# Redesigning a minibinder for a Knr4/Smi1-like protein

The target is a Knr4/Smi1-like domain-containing protein from Actinomycetes.

Target sequence: MTGEDELRELRQAMPPTAPSNASVVWDQFSRSWGKEFPSDYCRFIDVYGYGSIGNYLEVLKPEPKGTVSENSDMANETETAREAWSRVRKAPELAETRPELITWGGDASADLLCWDASDEDPGKWPVLVYNRDDGLWRRYDCGMVQFLVRVLRGRELDECPLGDLSLWGREPAVFLNRHEEERRWKAGLDPWTGEPDPYAGMFGN

Starting binder: EPKFRIEARLGGRRFYVESEDEIEALIALLEDNPNRPVSVRIELDSDSDDDDDDLEELLEELFDLLDELDVRVVVRVIQ

Co-folded model of the target and the binder:
């Protein structure tokens, strides 16, 4: 049962609308990080890609560690999370722990969405969220895909784990991969409304 | 080489700001979206160039606006 279609519930809550924009060679990706990654994450990337959920939460581009990038990417956001760990309050379930953080997402509230990658079995990696509004790290004992399902359905969590309610209980949600967003921006359109992009030409990068 | 780099997140979109014109655009964007989730990461080069008083004024205006709007700001000074 578990693992046969790890994306079944997510597809109901957030139907895919385009082919994935990612072409990851998972063996190479894993070697660069020194970790095998959870199967639900790999399936998510293979089916959806990287991009935006509901114009709020970004699933980061899956770049091999050591890729040189001046933009926010998975390695940079992982370092950001690791630097924040010692300086930010922890919920009781994280007291006295030393997680091996890897960041997979972020959002407009500046939350960091991570795993604790300490276990050699990536199927056991919990989701850790730095909620910047609360100033607190919390652990969620589920994988990334189930975490997203719970947020989008607004249940099986005591409260919204993110700094804004944009996604909370908002199924069905829309995912736009970055290629689809960029195509629409290039056409002078806001990908989320279909109206003219109000920022067209204002930012050159 | 830019003297600063700003990453602003408005919704699921990231805007990169590396010039004075783009600071002005960012200020306009923030003024247009006072109630939307926004966060800003700012990287500053510690090598000052006193020739650029206009940049300093724009950055002060930006920081004042970010504070007024209570925007989440992460600042990093690069040596």
């Amino acid at each position: 049962m578990t693992g046969e279609d790890e994306l079944r519930e997510l597809r109901q809550a957030m139907p895919p609308t385009a082919p994935s924009n990612a072409s990851v060679v998972w063996d190479q990706f894993s070697r660069s990080w020194g970790k095998e990654f959870p199967s639900d994450y790999c399936r998510f990337i293979d089916v959806y890609g990287y991009g935006s959920i509901g114009n709020y939460l970004e699933v980061l581009k899956p770049e091999p560690k050591g890729t040189v990038s001046e933009n926010s990417d998975m390695a940079n956001e992982t370092e950001t999370a690791r630097e924040a760990w010692s300086r930010v309050r922890k919920a009781p379930e994280l007291a006295e722990t030393r997680p091996e953080l890897i960041t997979w997402g972020g959002d407009a509230s500046a939350d960091l969405l991570c795993w604790d990658a300490s276990d050699e079995d990536p199927g056991k990696w919990p989701v850790l969220v730095y909620n910047r509004d609360d100033g607190l790290w919390r652990r969620y004992d589920c994988g990334m895909v189930q975490f997203l399902v719970r947020v989008l359905r607004g249940r099986e969590l005591d409260e919204c784990p993110l700094g804004d309610l944009s996604l909370w209980g908002r199924e069905p949600a829309v995912f736009l991969n970055r290629h689809e967003e960029e195509r629409r921006w290039k056409a002078g359109l806001d990908p989320w409304t279909g109206e003219p992009d109000p920022y067209a030409g204002m930012f050159g990068n | 080489e830019p003297k600063f780099r700003i990453e602003a997140r408005l919704g699921g979109r990231r805007f990169y700001v590396e010039s004075e014109d783009e600071i002005e655009a960012l200020i306009a964007l923030l003024e247009d979206n006072p109630n939307r989730p926004v966060s800003v990461r700012i990287e500053l080069d510690s090598d000052s160039d006193d020739d650029d008083d206009d940049l300093e004024e724009l950055l002060e205006e930006l920081f004042d606006l970010l504070d007024e709007l209570d925007v989440r700001v992460v600042v990093r000074v690069i040596q």

Every structure and change in binding described here is predicted, not measured.

## Step 1: G11R and S39Q

The binder's Gly11 grazes the target's Asn55, Tyr56 and Ala108, while Ser39 hydrogen-bonds to Ala108 and rests on Ala110. What these substitutions do, basically, is leave predicted binding about where it was, so the start remains the working design. Gln39 bonds to the target's Asp107 backbone instead, and neighbouring Gly12 loses its bonds to Asn55. Gains and losses may cancel.

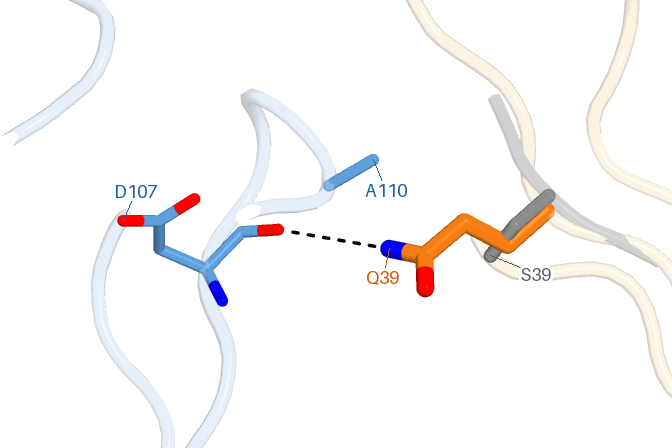
S39Q beside target Asp107 and Ala110, with the old side chain gray, the new one orange and target residues blue. Each close-up shows one of several predicted models, with close polar atoms joined by dashes; only those that persist from model to model count as bonds in the text.

## Step 2: R9H and A25M

Arg9 forms a salt bridge with the target's Glu58, and helix residue Ala25 sits against its Met202 and Phe203. This pair versus the working design: far weaker predicted binding, with no reliable pose. Shorter, mostly neutral histidine probably loses the bridge, and methionine may crowd the helix contact.

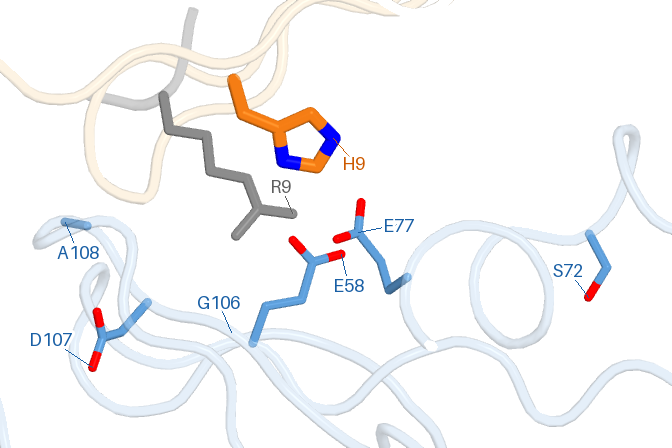
R9H near target Glu58, Ser72 and Glu77.

## Step 3: R14D, L29I and P37T

Arg14 bonds to the target's Glu58 and Ser72, Leu29 lies against its Tyr199 and Phe203, and Pro37 against its Tyr56, Ala108 and Asp164. Under this variant, the interaction is predicted to be disfavoured. The binder docks differently: Ile29 keeps its aromatic partners, Thr37 only brushes target Ser72 and Glu77, and Asp14 finds no lasting partner, perhaps repelled by Glu58.

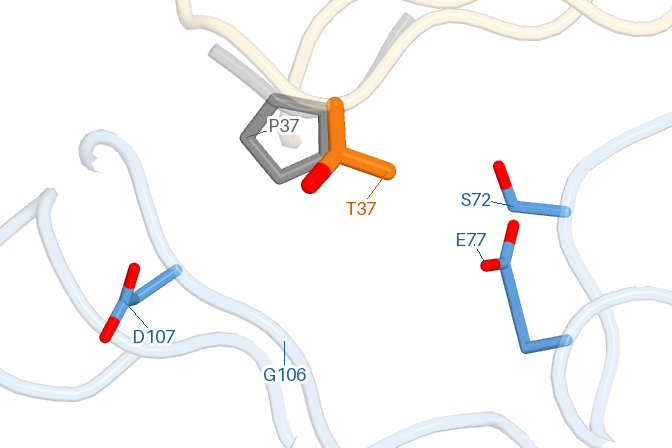
P37T with target Ser72, Glu77 and Asp107.

## Step 4: R5A, G11A and R13F

Arg5 hydrogen-bonds to the target's Glu70 and Asn71, Gly11 skims the surface near its Asn55, and Arg13 lies on its Trp185 while pairing with Asp197. What this trio does is sharply reduce predicted binding. No convincing complex emerges, plausibly because both arginines' polar contacts go at once.

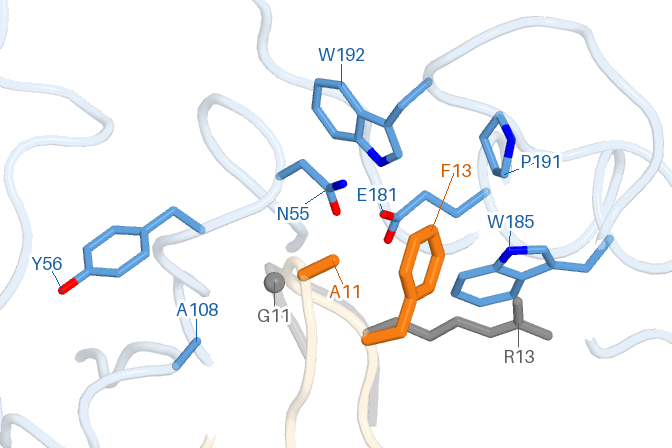
R13F and G11A near target Asn55, Ala108 and Trp185.

## Step 5: E22V and V38P

Helix residue Glu22 touches the target's Phe203 and bonds to its Gly204 backbone, while Val38 just reaches its Ala108. Against the working design, modelled binding is much weaker and the placement uncertain. Valine's side chain cannot hydrogen-bond, and proline may distort the binder's third strand.

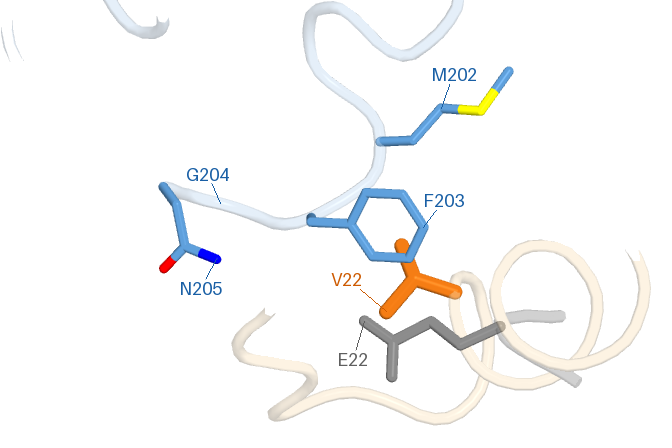
E22V beside target Phe203 and Gly204.

## Step 6: R14Y, E22N and R36L

Arg14 holds the target's Glu58 and Ser72, Glu22 meets its Phe203 and Gly204, and Arg36 lightly touches its Asn55. With these substitutions, the interaction is predicted to be strongly disfavoured, and no pose is trustworthy. Tyrosine cannot replace the salt bridge, though the other changes may contribute.

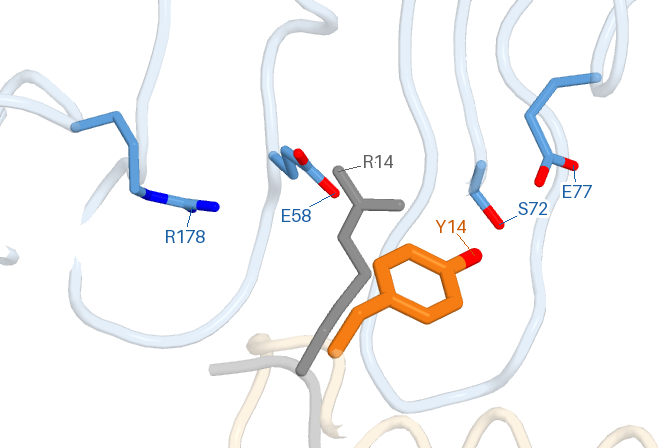
R14Y near target Glu58, Ser72 and Arg178.

## Step 7: R5Y, R14E and F15G

Arg5 engages the target's Glu70 and Asn71, Arg14 its Glu58 and Ser72, and Phe15 its Tyr199 and Phe203. The net effect is a steep drop in predicted binding, without a dependable pose. Glutamate likely repels target Glu58, while glycine removes aromatic packing and may loosen the strand.

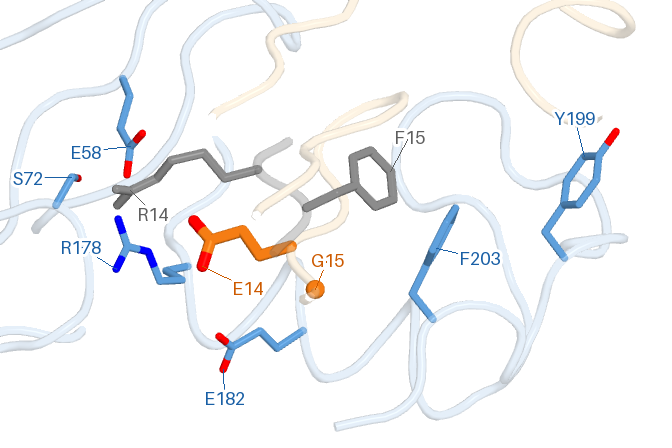
R14E and F15G with target Glu58, Tyr199 and Phe203.

## Step 8: R13H, R14K and R36Y

Arg13 contacts the target's Trp185 and Asp197, Arg14 its Glu58 and Ser72, and Arg36, faintly, its Asn55. This set versus the working design: far weaker in the prediction, with the docking unresolved. Lysine keeps the charge but lacks arginine's flat, hydrogen-bonding tip, which may matter, although nothing isolates it.

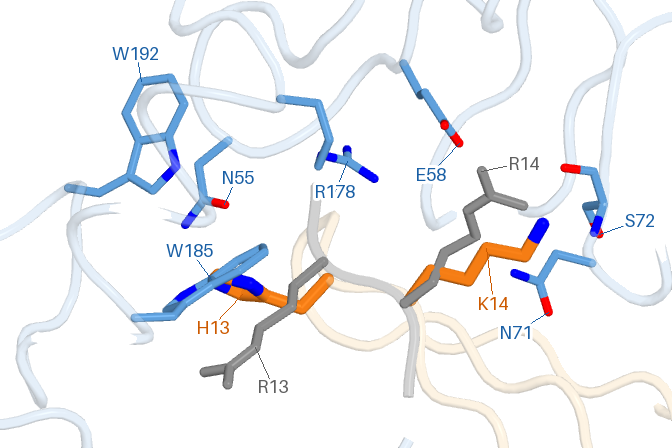
R14K and R13H near target Glu58, Ser72 and Trp185.

## Step 9: E22M, L29Y and R41P

Glu22 and Leu29 both lean on the target's Phe203, and Arg41 bonds to its Ser72 and Glu77. Under this variant, binding is expected to be heavily disfavoured, and no clear arrangement appears. Proline could break the strand's backbone bonding, and tyrosine may be too bulky in the helix.

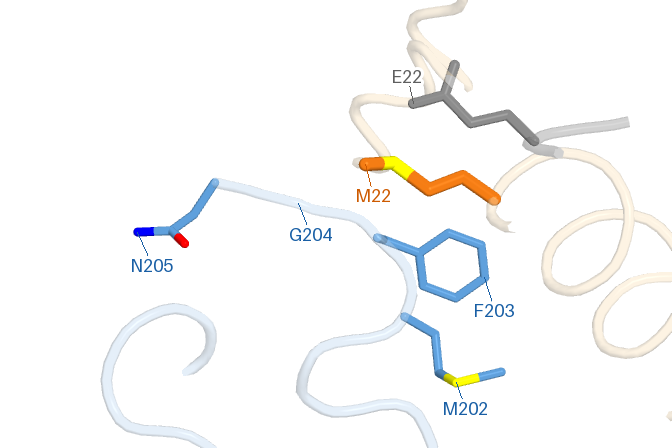
E22M beside target Met202, Phe203 and Gly204.

## Step 10: E22V and P37E

Glu22 bonds to the target's Gly204, and loop residue Pro37 nestles against its Tyr56, Ala108 and Asp164. What the pair does is cut predicted binding drastically, leaving the binder's position in doubt. Besides the lost bond, a glutamate near target Asp164 may bring repulsion.

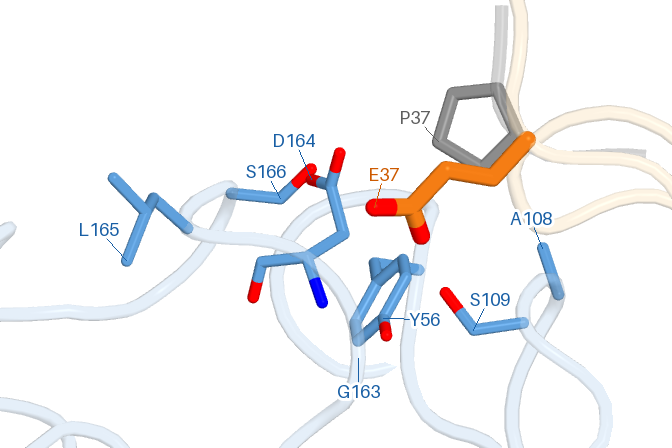
P37E near target Tyr56, Ala108 and Asp164.

## Step 11: R13F and R41K

Arg13 pairs with the target's Asp197 beside Trp185, and Arg41 with its Glu77 beside Ser72. Compared with the working design, computed binding is far weaker, with no credible pose. Phenylalanine could cover the tryptophan but cannot form a salt bridge; lysine's share is unclear.

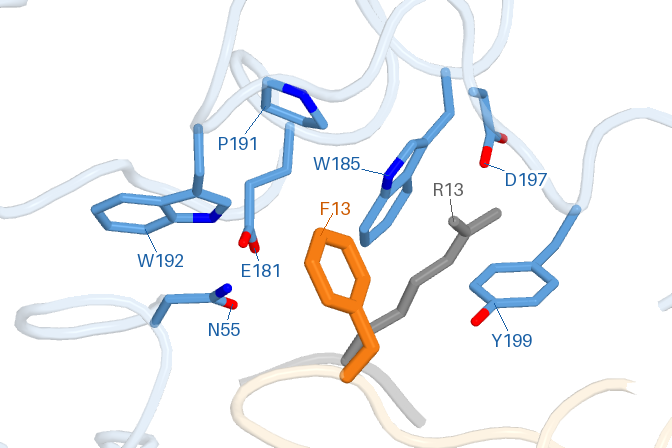
R13F with target Trp185, Asp197 and Tyr199.

## Step 12: R9Y and E22V

Arg9 bridges to the target's Glu58, and Glu22 reaches its Gly204 backbone. With both replaced, the modelled interaction is strongly disfavoured and the docking unreliable. Losing these polar links may explain it, though E22V never appears alone.

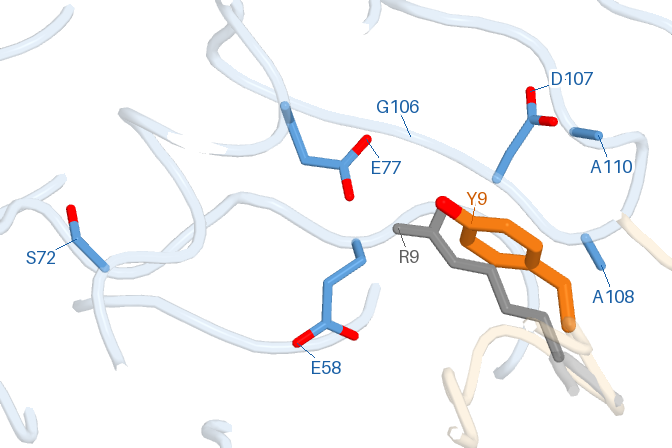
R9Y near target Glu58, Ser72 and Glu77.

## Step 13: G12T, V17Y and V74Y

Gly12 bonds through its backbone to the target's Asn55, Val17 touches its Phe203, and Val74 grazes its Arg132. What these do, basically, is leave predicted binding roughly unchanged, and the working design stands.

Thr12 fits against the target's Ser52, Asn55 and Tyr56, bonding to Ser52 and Glu181. Tyr17 stays on target Phe203, and Tyr74 covers Ala110 and Arg132. Meanwhile, binder Glu22 and Ala25 lose their respective contacts with target Gly204 and Met202, perhaps offsetting the gains.

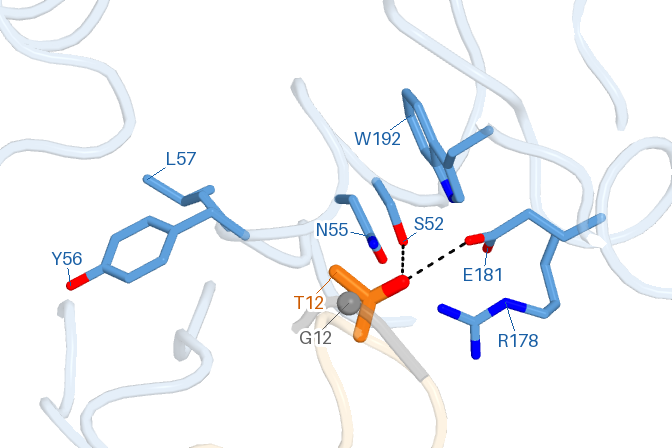
G12T among target Ser52, Asn55, Tyr56 and Glu181.

## Step 14: R13V and L26E

Arg13 spans the target's Trp185 and Asp197, while Leu26 is at the edge of its Phe203. This pair versus the working design: much weaker predicted binding and no settled pose. Valine lacks arginine's reach and charge, and glutamate may disturb the binder's helix packing.

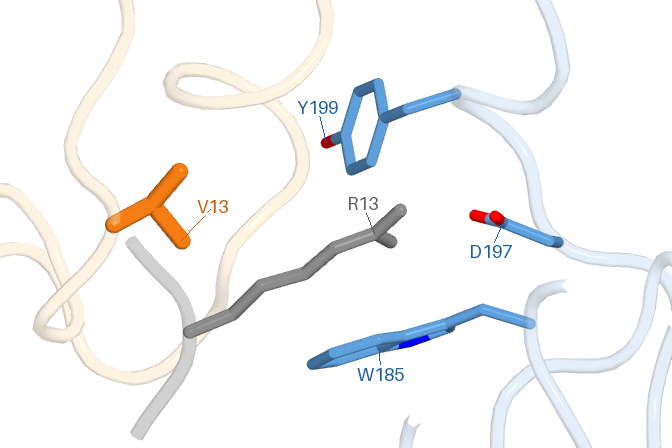
R13V near target Trp185, Asp197 and Tyr199.

## Step 15: G11R and G12T

Of these adjacent loop glycines, Gly11 skims the target's Asn55, Tyr56 and Ala108, and Gly12 bonds to its Asn55. Under this variant, the interaction is predicted to be strongly favoured, and it becomes the working design.

The pose shifts. Arg11 bonds to the target's Asn55 backbone and rests on Ala108. Thr12 sits against target Ser52, Asn55 and Tyr56, bonding to Asn55 and Glu181. Side chains seem to fill space the glycines left empty. Each substitution appeared earlier in a roughly neutral variant, so they may cooperate, or their earlier companions may have masked a benefit.

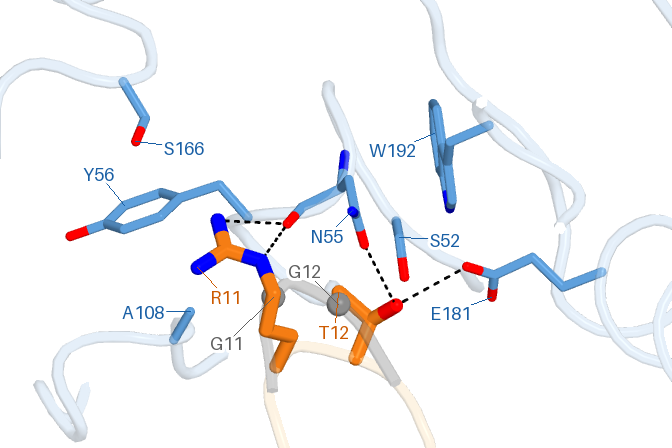
G12T and G11R with target Ser52, Asn55, Ala108 and Glu181.

## Step 16: R11Y and I27K

Arg11 grips the target's Asn55 backbone and touches its Ala108; Ile27 has no regular target contact. What this pair does is greatly reduce predicted binding, so it is dropped. Tyr11 keeps Ala108 but loses the hydrogen bond, and binder Thr12 loses its bond to target Glu181. The loop probably seats less well, although Lys27, still off the interface, could destabilise the fold.

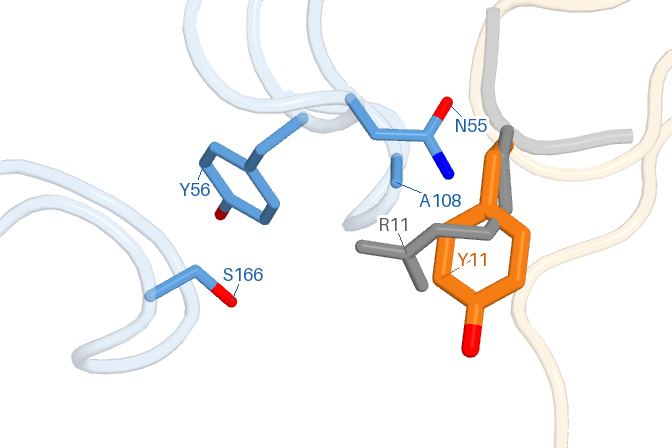
R11Y near target Asn55, Tyr56 and Ala108.

## Step 17: R41Y, E43Y and D50E

In the working design, Arg41 touches the target's Asn76, bridges to Glu77 and bonds to Thr80. Glu43 and Asp50 have no steady partners. This trio versus the working design: stronger predicted binding, and all three are carried forward.

Tyr41 lies on the target's Ser72 and Glu77, bonding to Glu77 and Thr80. Tyr43 covers target Glu70 and Asn71, bonding to Asn76 and the backbone of Asn71 and Ser72. Glu50 remains unengaged. The tyrosines likely help by combining broad rings with hydrogen bonding, and losing Glu43 may ease repulsion from this acidic surface, but no substitution is isolated.

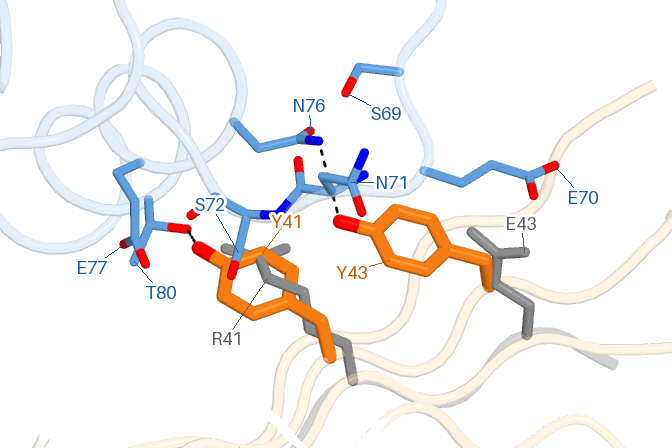
R41Y and E43Y with target Glu70, Asn71, Asn76, Glu77 and Thr80.

## The final design

The best design carries G11R, G12T, R41Y, E43Y and D50E. It has a confidently modelled interface and far stronger predicted binding than the start.

Final binder: EPKFRIEARLRTRRFYVESEDEIEALIALLEDNPNRPVSVYIYLDSDSDEDDDDLEELLEELFDLLDELDVRVVVRVIQ

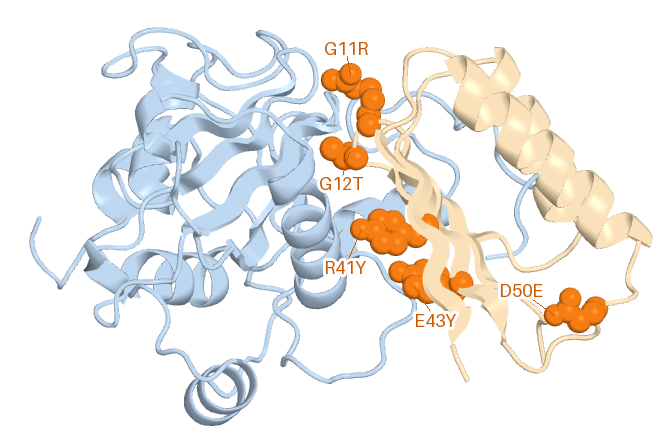
The final complex, with the target pale blue, the binder pale orange and substituted side chains as orange spheres.

## What this target wants

The predictions favour binder arginines at 9 and 14 facing the target's Glu58 and Ser72, at 13 facing Trp185 and Asp197, and at 5 facing Glu70 and Asn71. They favour a long hydrogen-bond donor at 11 together with a small polar side chain at 12, around target Asn55. Tyrosines suit 41 and 43, where positive charge at 41 appears dispensable. The binder's Phe15, Val17, Ala25 and Leu29 provide hydrophobic cover for target Phe203, with Glu22 bonding to Gly204 alongside.

The predictions argue against replacing the arginines at 5, 9, 13 or 14, changing Glu22, putting acids near target Glu58, or introducing prolines into the third strand. Because substitutions always came in groups, these lessons about individual positions remain inferences.